Designing an antibody Fv against PqqD

The target was coenzyme PQQ synthesis protein D (PqqD) from Hathewaya histolytica.

Target sequence: MKRGNNIKRNDNFLLYVPHIKHKEWELRKGNIVLFFRHDKVIEKVMAWLFNKPTVTDIKLDKISSQVWLLIDDKKNILEIAEKIRENTKDNLEISSKRLILFLRYLCSKGWIYFTK

Starting Fv, with each chain numbered sequentially: VH: DVQLQESGPSLVKPSQTLSLTCSVTGDSVSSYRSSWIRKFPGNRLEYMGYVSYSGSTYYNPSLKSRISITRDTSKNQYYLDLNSVTTEDTATYYCANRPTEYWGQGTLVTVSA VL: DIVLTQSPATLSVTPGNSVSLSCRASQSVDMYLHWYQQKSHESPRLLIKYSDTRESGIPSRFRGRGRGTRFRLSINSVETEDFGMYFCQQVLGYIGTFGGGTKLEIK

Computed backbone of the complex, before any changes:
């Protein structure tokens, strides 16, 4: 039965603690900006030839930025969800599901990791 | 662990340029926002400016064109130049990373004739 | 320009008692306010980030709260090592301005 397995897996995952792996970020007027350096030889040559920057960025929206700032090596996912619920007025179940999806995305990009 | 250390002259004459170096160990200077902050006699803190990860600079308007912050990634250092100093620039100068998570120990710079 | 006003300028307390320090911003900085401690002959130490989150290694007797324009730092049962200067900093703007500080001293 899939329901029992999904509920058990999600419940256990809420106790995991996320950690920032991507160190290259800044807070700018309430938004997190992540920076990515493209400095392999070919990338430098192409940037020079096409007058392109070798550092690119991604700006997180306001809520995603607050999630990022709550990743402190101590709060588990449930504690982060509770703090985000206070800020967004969503119910806890919706906030937890959205948070898990976002954190899994960040992990898949290699920007965060989890510990039990 | 990241460590920061300020270095430079402790005495500068009025109208000269105050030049300080921040040496970074434990990680790359280009991985962080690199800031200069000073503390005046009387315990007032002033955020002077920073150089971003991207290399862009941002300066306190109170310092206008007197301030320049640069970095040298090959030496893992960043620098403060403050032009046309007066006795009012006497302060303890700190370098700091990733807004204020890591601070150097500070260096007192006195501006006096 | 965002101006931070800290009060009181000086706070005298007997160890074991609790205190509360105030920081007021001239315009909303939302949650983007830090608290620092600076003891004599030391560099500033970050205590509280983003209004209410203790930095790693900071004792639980330090608590921050507030949002918008009014912020407080509470120290429950002040210890002798807590005496020194306390500063707030807004981190909303590109140039993070500091408050004028509160001196916490032994009564």
């Amino acid at each position: 039965m899939k329901r029992g397995n999904n509920i058990k897996r999600n419940d256990n995952f809420l106790l995991y603690v996320p950690h920032i792996k991507h160190k290259e970020w800044e807070l700018r007027k309430g938004n997190i900006v992540l920076f990515f350096r493209h400095d392999k030889v070919i990338e430098k040559v192409m940037a020079w030839l096409f007058n392109k920057p070798t550092v690119t960025d991604i700006k997180l929206d306001k809520i995603s930025s607050q999630v990022w700032l709550l990743i402190d090596d101590k709060k588990n996912i449930l504690e982060i969800a509770e703090k985000i619920r206070e800020n967004t007025k969503d119910n806890l179940e919706i906030s937890s599901k959205r948070l898990i999806l976002f954190l899994r995305y960040l992990c898949s990009k290699g920007w965060i990791y989890f510990t039990k | 662990d990241v460590q920061l250390q300020e270095s430079g002259p402790s005495l500068v004459k009025p109208s000269q340029t105050l030049s300080l170096t921040c040496s970074v160990t434990g990680d790359s200077v280009s991985s962080y926002r690199s800031s200069w902050i000073r503390k005046f006699p009387g315990n007032r803190l002033e955020y002077m400016g920073y150089v971003s990860y991207s290399g862009s600079t941002y300066y306190n308007p109170s310092l206008k064109s007197r301030i320049s912050i640069t970095r040298d990634t090959s030496k893992n250092q960043y620098y403060l130049d403050l032009n046309s100093v007066t006795t009012e620039d006497t302060a303890t100068y700190y370098c700091a990373n990733r807004p204020t998570e890591y601070w150097g120990q500070g260096t007192l710079v006195t501006v006096s004739a | 320009d965002i101006v931070l006003t800290q009060s009181p300028a000086t706070l005298s307390v007997t160890p074991g008692n609790s205190v509360s320090l105030s920081c007021r911003a001239s315009q909303s900085v939302d949650m983007y306010l830090h608290w620092y401690q600076q003891k004599s002959h030391e560099s500033p130490r970050l205590l509280i980030k983003y209004s209410d989150t203790r930095e790693s290694g900071i004792p639980s007797r330090f608590r921050g709260r507030g949002r918008g324009t009014r912020f407080r730092l509470s120290i429950n049962s002040v210890e002798t090592e807590d005496f020194g200067m306390y500063f707030c900093q807004q981190v909303l703007g590109y140039i993070g301005t500091f408050g004028g500080g509160t001196k916490l001293e032994i009564k």

However believable they seem, all structures and binding effects described here were computed, not measured.

The first variant, heavy p.Pro99Lys, replaced a CDR-H3 proline that had no stable contact with the target. Predicted binding was essentially unchanged, so the starting design remained the template, the best design so far. The lysine rested against target Trp25, but losses elsewhere, including the salt bridge from heavy Asp27 to target Lys23, may have offset this.

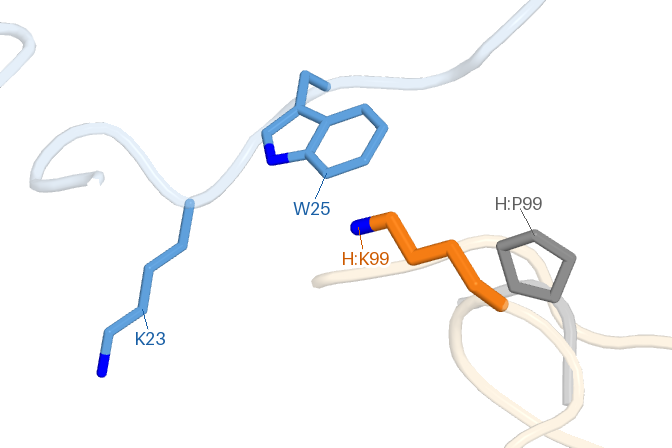
Heavy p.Pro99Lys near target Lys23 and Trp25, with the old side chain gray, the new one orange and target residues blue. Here and below, any dashes link polar atoms that lie close in one sampled model; the text counts only contacts that most of the models share.

Next came heavy p.Ser52His/p.Tyr58Ser with light p.Tyr50Phe. Heavy Ser52 had grazed target Glu26, Arg28 and Phe35, heavy Tyr58 had brushed Arg28, and light Tyr50 had leaned on target Leu27 and Leu69. The predicted effect was strongly negative. No reliable pose emerged, leaving the cause unclear.

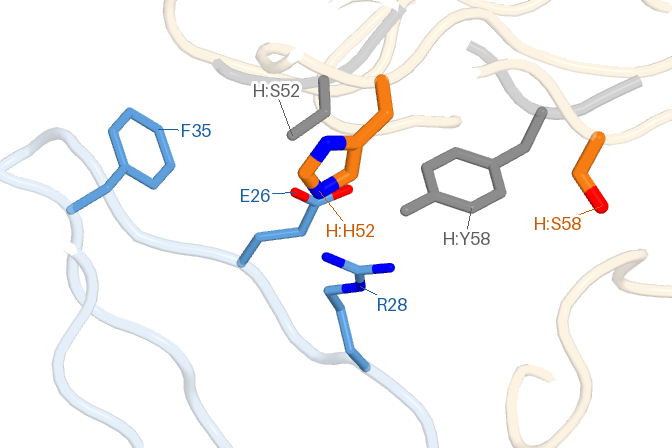
Heavy p.Ser52His/p.Tyr58Ser with target Glu26, Arg28 and Phe35.

Heavy p.Arg98Met removed an arginine that lay against target Lys23 and Trp25 and hydrogen-bonded to the Lys23 backbone. The prediction hardly moved. Methionine found no lasting partner, suggesting that those contacts had contributed little.

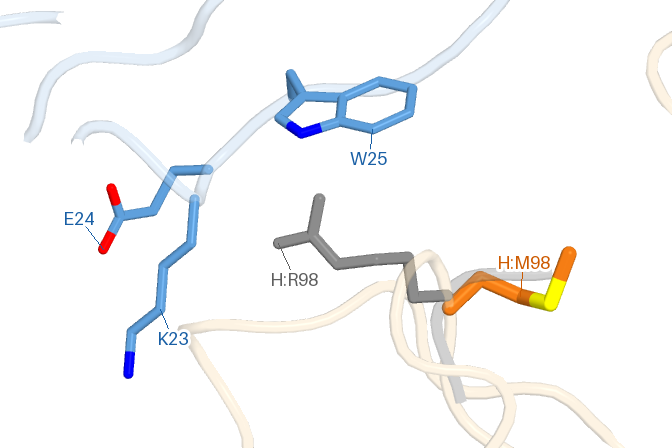
Heavy p.Arg98Met with target Lys23, Glu24 and Trp25.

Heavy p.Arg33Pro/p.Pro99Lys paired the earlier replacement of the unengaged proline with a CDR-H1 change. Heavy Arg33 had formed a salt bridge with target Glu26 and a hydrogen bond to the Leu27 backbone. This variant came out ahead in the prediction and became the template. Heavy Pro33 still touched Glu26, heavy Tyr50 gained a hydrogen bond to it as heavy Tyr53 lost one, and heavy Lys99 took over the Leu27 bond. Since the lysine alone had been neutral, the gain probably required Pro33, by itself or in partnership.

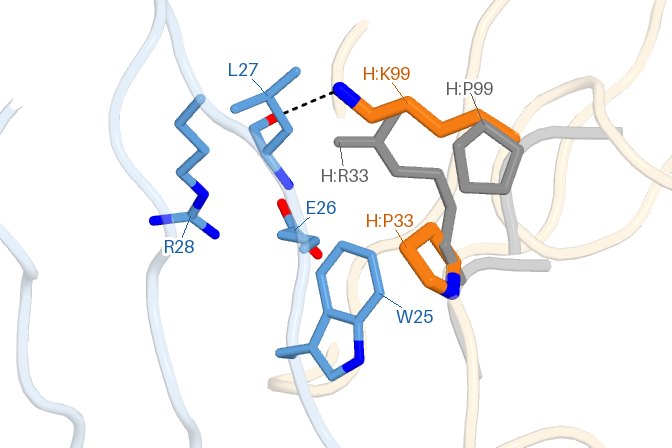
Heavy p.Arg33Pro/p.Pro99Lys with target Trp25 through Arg28.

In light p.Asp30Leu/p.Met31Thr/p.Tyr94Asp, the outgoing aspartate had skimmed target Gln66, the methionine had packed against it, and the tyrosine had covered target Arg28 and Lys29. The result was a far poorer predicted binder. It could not be placed with confidence, and no single change could be blamed.

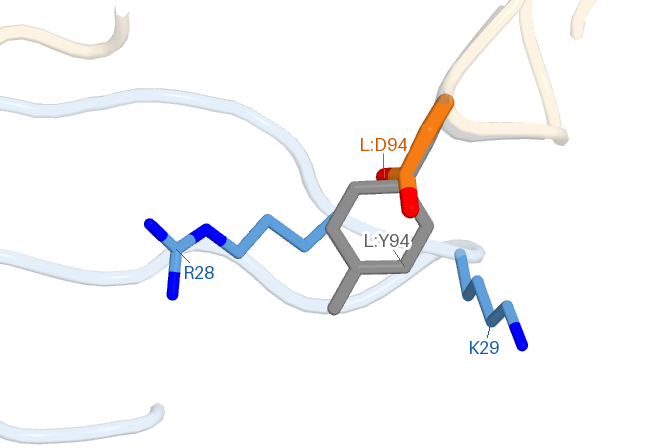
Light p.Tyr94Asp, overlaid on the template's pose, with target Arg28 and Lys29.

Heavy p.Arg98Glu reversed the charge of a residue resting on target Trp25. This was predicted to impair binding. Glutamate made no stable contact, and hydrogen bonds from heavy Tyr58 to target Arg28 and from heavy Lys99 to target Leu27 disappeared. As methionine had been tolerated earlier, the trouble may have been negative charge near target Glu24 and Glu26.

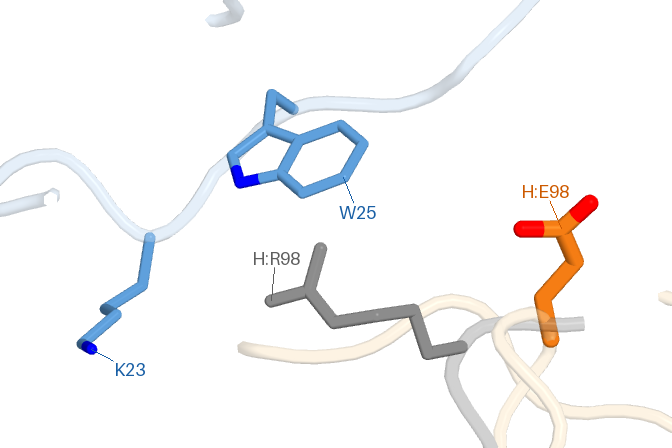
Heavy p.Arg98Glu with target Lys23 and Trp25.

Another variant combined heavy p.Tyr53Phe/p.Arg98Ser with light p.Tyr32Leu. Heavy Tyr53, in CDR-H2, had contacted target Glu24, Phe35 and Val55 and hydrogen-bonded to Arg37. Heavy Arg98 had touched target Trp25, and light Tyr32 target Leu27 and Gly30. Predicted binding stayed about level. Phenylalanine kept much of the packing, serine was unengaged, and leucine held only Leu27. New contacts between heavy Lys99 and Trp25 perhaps compensated.

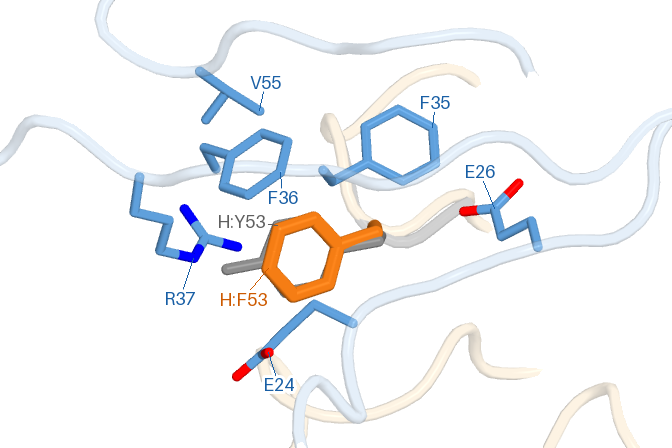
Heavy p.Tyr53Phe with target Glu24, Glu26, Phe35, Arg37 and Val55.

On its own, heavy p.Tyr53Phe removed the hydroxyl from the tyrosine that bonded to target Arg37. The predicted effect was neutral. The ring kept its packing partners and engaged Arg37 through packing and a backbone hydrogen bond, so the hydroxyl appeared dispensable.

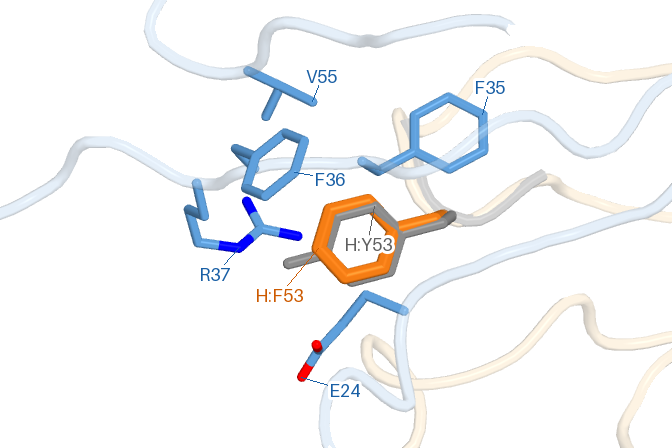
Heavy p.Tyr53Phe with target Glu24, Phe35, Arg37 and Val55.

Heavy p.Tyr53Ile put a branched aliphatic side chain where the ring had met target Glu24, Phe35, Arg37 and Val55. The modelled interface improved, and the change was carried forward. Isoleucine nestled against target Glu24, Trp25 and Phe35, with backbone hydrogen bonds to Glu26 and Arg37. The heavy Ser30 backbone also reached Arg37, although heavy Tyr50 and Tyr58 lost hydrogen bonds. A compact hydrophobic residue probably let the loop's backbone sit closer to the target strand.

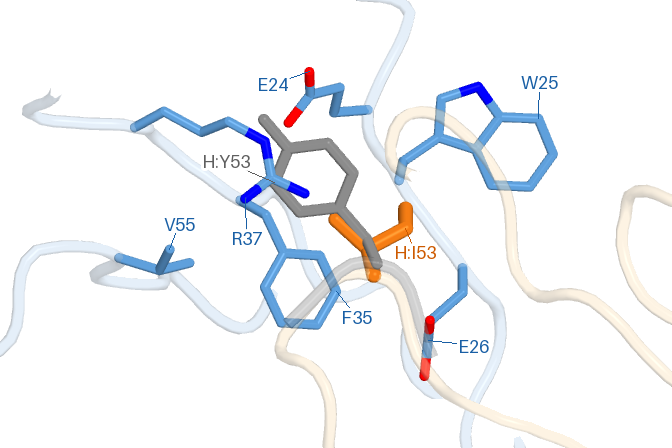
Heavy p.Tyr53Ile with target Glu24, Trp25, Glu26, Phe35 and Arg37.

Heavy p.Tyr32Phe was then tried with light p.Leu92Pro. The tyrosine had only grazed target Lys23, while the CDR-L3 leucine had packed against target Lys29 and paired with its backbone. The variant came out behind in the prediction. Phenylalanine made no lasting contact, and proline kept backbone contact but lost the packing. That loss may have mattered, as may the broken links from heavy Asp27 to Lys23 and from light Tyr32 to the target Gly30 backbone.

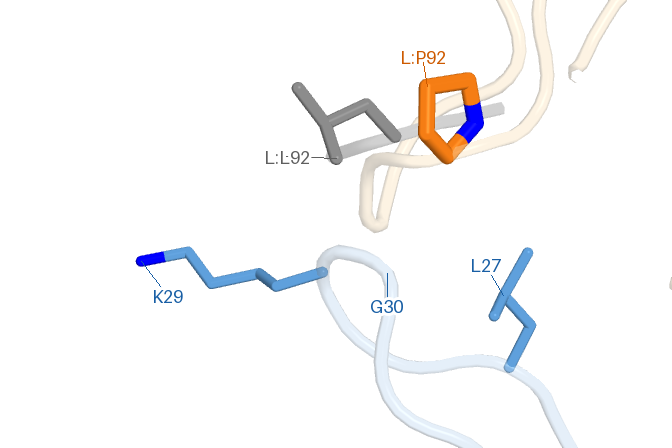
Light p.Leu92Pro with target Leu27, Lys29 and Gly30.

Light p.Leu92Gly/p.Tyr94Arg replaced side chains lying against target Lys29 and, for the tyrosine, Arg28. The predicted effect was negative. Glycine preserved only the backbone bond, and arginine sat close to Arg28. Lost packing and charge repulsion were both plausible causes.

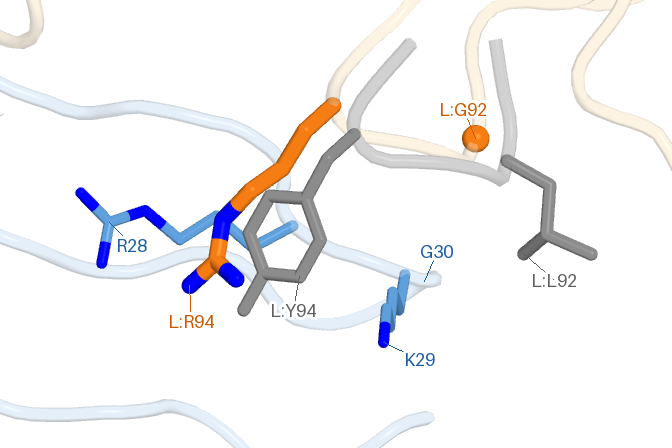
Light p.Leu92Gly/p.Tyr94Arg with target Arg28 and Lys29.

Heavy p.Glu101Gly came with light p.Thr53Ala/p.Tyr94Asp. The glutamate had lacked a steady partner, the threonine had brushed target Lys75, and the tyrosine had covered target Arg28 and Lys29. The combination was a better predicted binder, and all three changes entered the template. Glycine and alanine made no stable contacts, but light Asp94 formed a salt bridge with Lys29. Heavy Ser54, Arg98 and Lys99 gained hydrogen bonds, while heavy Asp27 lost its salt bridge. Matching the basic target loop with an acid was a likely contributor, though no variant isolated it, and the same aspartate had appeared in an unfavorable combination earlier.

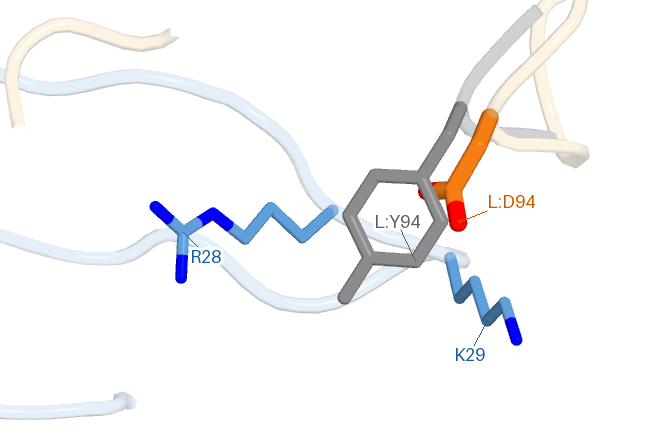
Light p.Tyr94Asp with target Arg28 and Lys29.

Heavy p.Tyr50Gln/p.Ser52Asn/p.Ile53Trp reworked CDR-H2. The tyrosine had skimmed target Glu26 and Arg28, the serine had hydrogen-bonded to both, and the isoleucine had contacted target Glu24 through Glu26 and Phe35. The modelled interface deteriorated sharply. Glutamine was unengaged, asparagine held Glu26 but not Arg28, and tryptophan packed broadly. Heavy Ser31, Ser54 and Arg98 all lost hydrogen bonds, suggesting that added bulk disturbed the surrounding polar network.

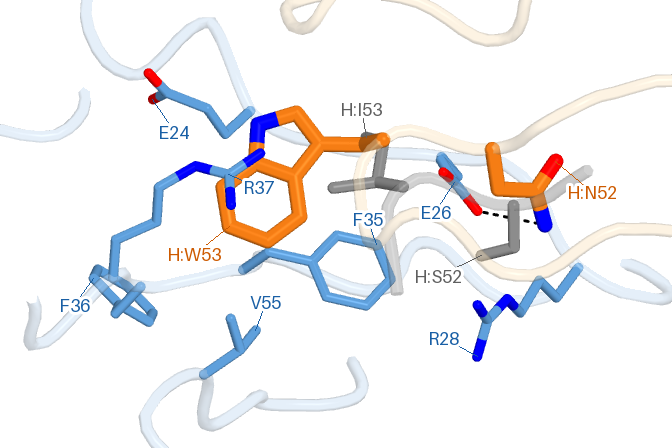
Heavy p.Ser52Asn/p.Ile53Trp with target Glu24, Glu26, Arg28, Phe35 and Arg37.

Heavy p.Tyr58Asp with light p.Asp94Glu altered a tyrosine at the fringe of target Arg28 and the aspartate bridging to target Lys29. Predicted binding was much the same, and the template stood. Heavy Asp58 found no partner, while light Glu94 touched Lys29 without a salt bridge, hinting that the bridge was not essential.

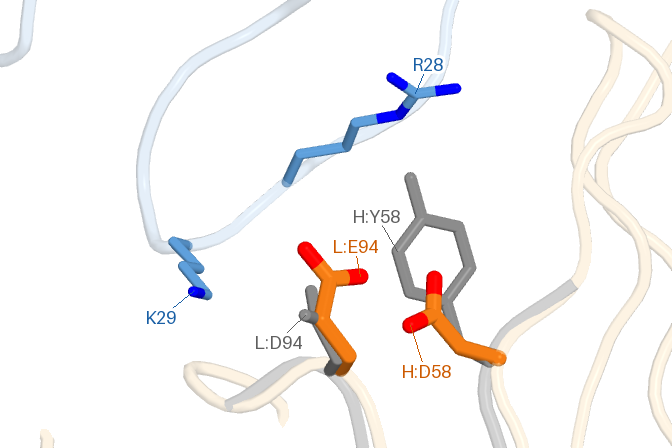
Heavy p.Tyr58Asp and light p.Asp94Glu with target Arg28 and Lys29.

Heavy p.Ile53Arg with light p.Asp52Leu replaced the isoleucine beside target Trp25 and Phe35 and a CDR-L2 aspartate salt-bridged to target Lys83. The pair was predicted to impair binding severely. Without a trustworthy pose, the cost of putting charge in a packing site or removing the bridge remained conjecture.

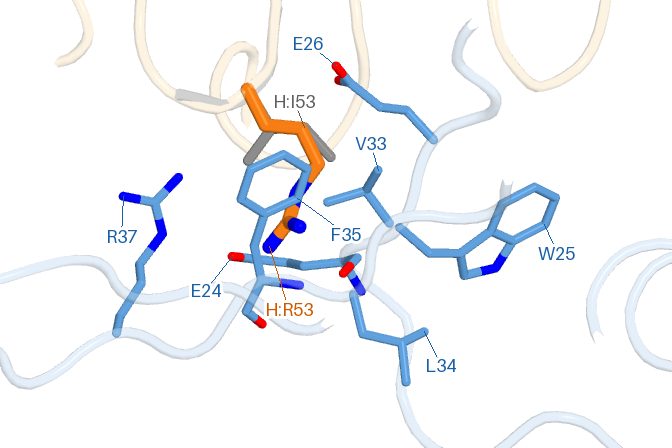
Heavy p.Ile53Arg, overlaid on the template's pose, with target Glu24, Trp25, Glu26, Phe35 and Arg37.

Heavy p.Ser30Asn/p.Lys99Arg was combined with light p.Asp52Gln. The serine's backbone had bonded to target Arg37, the lysine to the target Lys23 and Trp25 backbones, and the aspartate to target Lys83. The variant roughly tied in the prediction and was not kept. Each replacement retained its partners, with glutamine hydrogen-bonding to Lys83, which probably explained the tolerance.

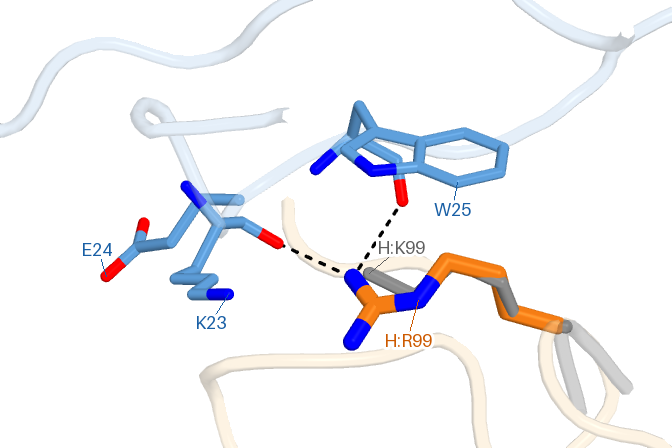
Heavy p.Lys99Arg with target Lys23, Glu24 and Trp25.

Heavy p.Ile53Asn came with light p.Met31Thr/p.Asp52Glu. The isoleucine had packed against target Glu24, Trp25 and Phe35, the methionine against target Gln66 and Leu69, and the aspartate had paired with target Lys83. This variant fell far behind in the prediction. No dependable pose was available to explain why, although exchanging hydrophobic side chains for polar ones may have weakened the packing.

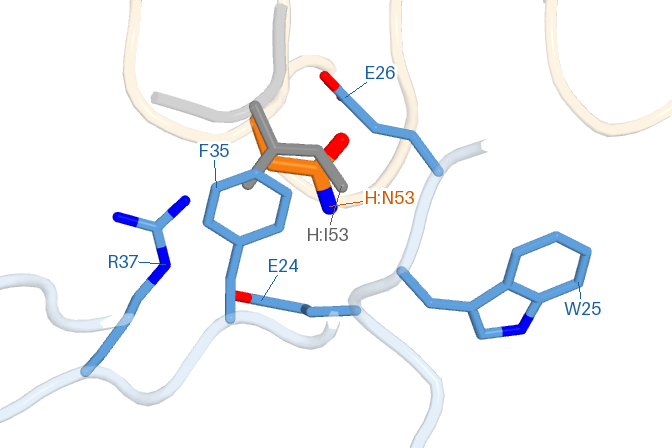
Heavy p.Ile53Asn, overlaid on the template's pose, with target Glu24, Trp25, Glu26, Phe35 and Arg37.

The best design carried heavy p.Arg33Pro/p.Tyr53Ile/p.Pro99Lys/p.Glu101Gly and light p.Thr53Ala/p.Tyr94Asp. It was a far better predicted binder than the starting Fv, with a confidently modelled interface.

Final sequence: VH: DVQLQESGPSLVKPSQTLSLTCSVTGDSVSSYPSSWIRKFPGNRLEYMGYVSISGSTYYNPSLKSRISITRDTSKNQYYLDLNSVTTEDTATYYCANRKTGYWGQGTLVTVSA VL: DIVLTQSPATLSVTPGNSVSLSCRASQSVDMYLHWYQQKSHESPRLLIKYSDARESGIPSRFRGRGRGTRFRLSINSVETEDFGMYFCQQVLGDIGTFGGGTKLEIK

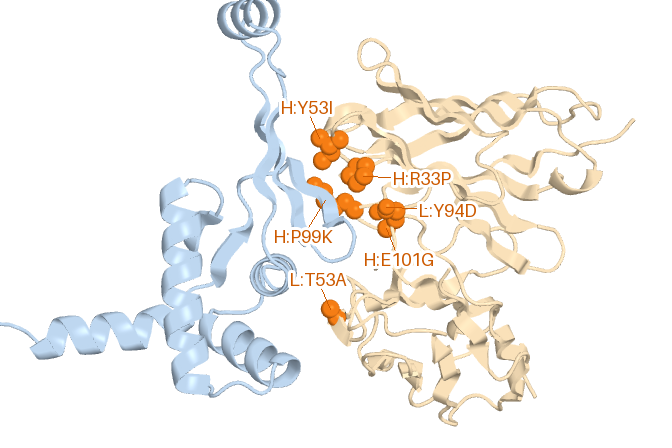
The whole final complex, with the target pale blue, the binder pale orange and side chains that differ from the start as orange spheres.

Overall, the predictions favored a binder fitted closely along target Lys23 through Gly30 and the neighboring Phe35 and Arg37. The clearest preference was for a compact hydrophobic side chain at heavy position 53, where isoleucine outdid tyrosine and phenylalanine. Around it, small polar residues, heavy Ser31, Ser52 and Ser54, bonded to target Glu24, Glu26 and Arg28. Heavy Pro33 was favored alongside a long basic residue at heavy position 99 that could reach the target backbone.

On the light chain, the favored design kept Met31, Tyr32 and Tyr50 against the hydrophobic patch of target Leu27 and Leu69. It offered target Lys83 an acidic or amide partner at light position 52, and met target Lys29 with light Leu92 and an acid at light position 94.

The predictions argued directly against glutamate at heavy position 98. Less certainly, because the changes came in groups, they disfavored bulkier residues at heavy position 52, very large, charged or polar ones at heavy position 53, threonine at light position 31, loss of the light Leu92 side chain, and positive charge at light position 94.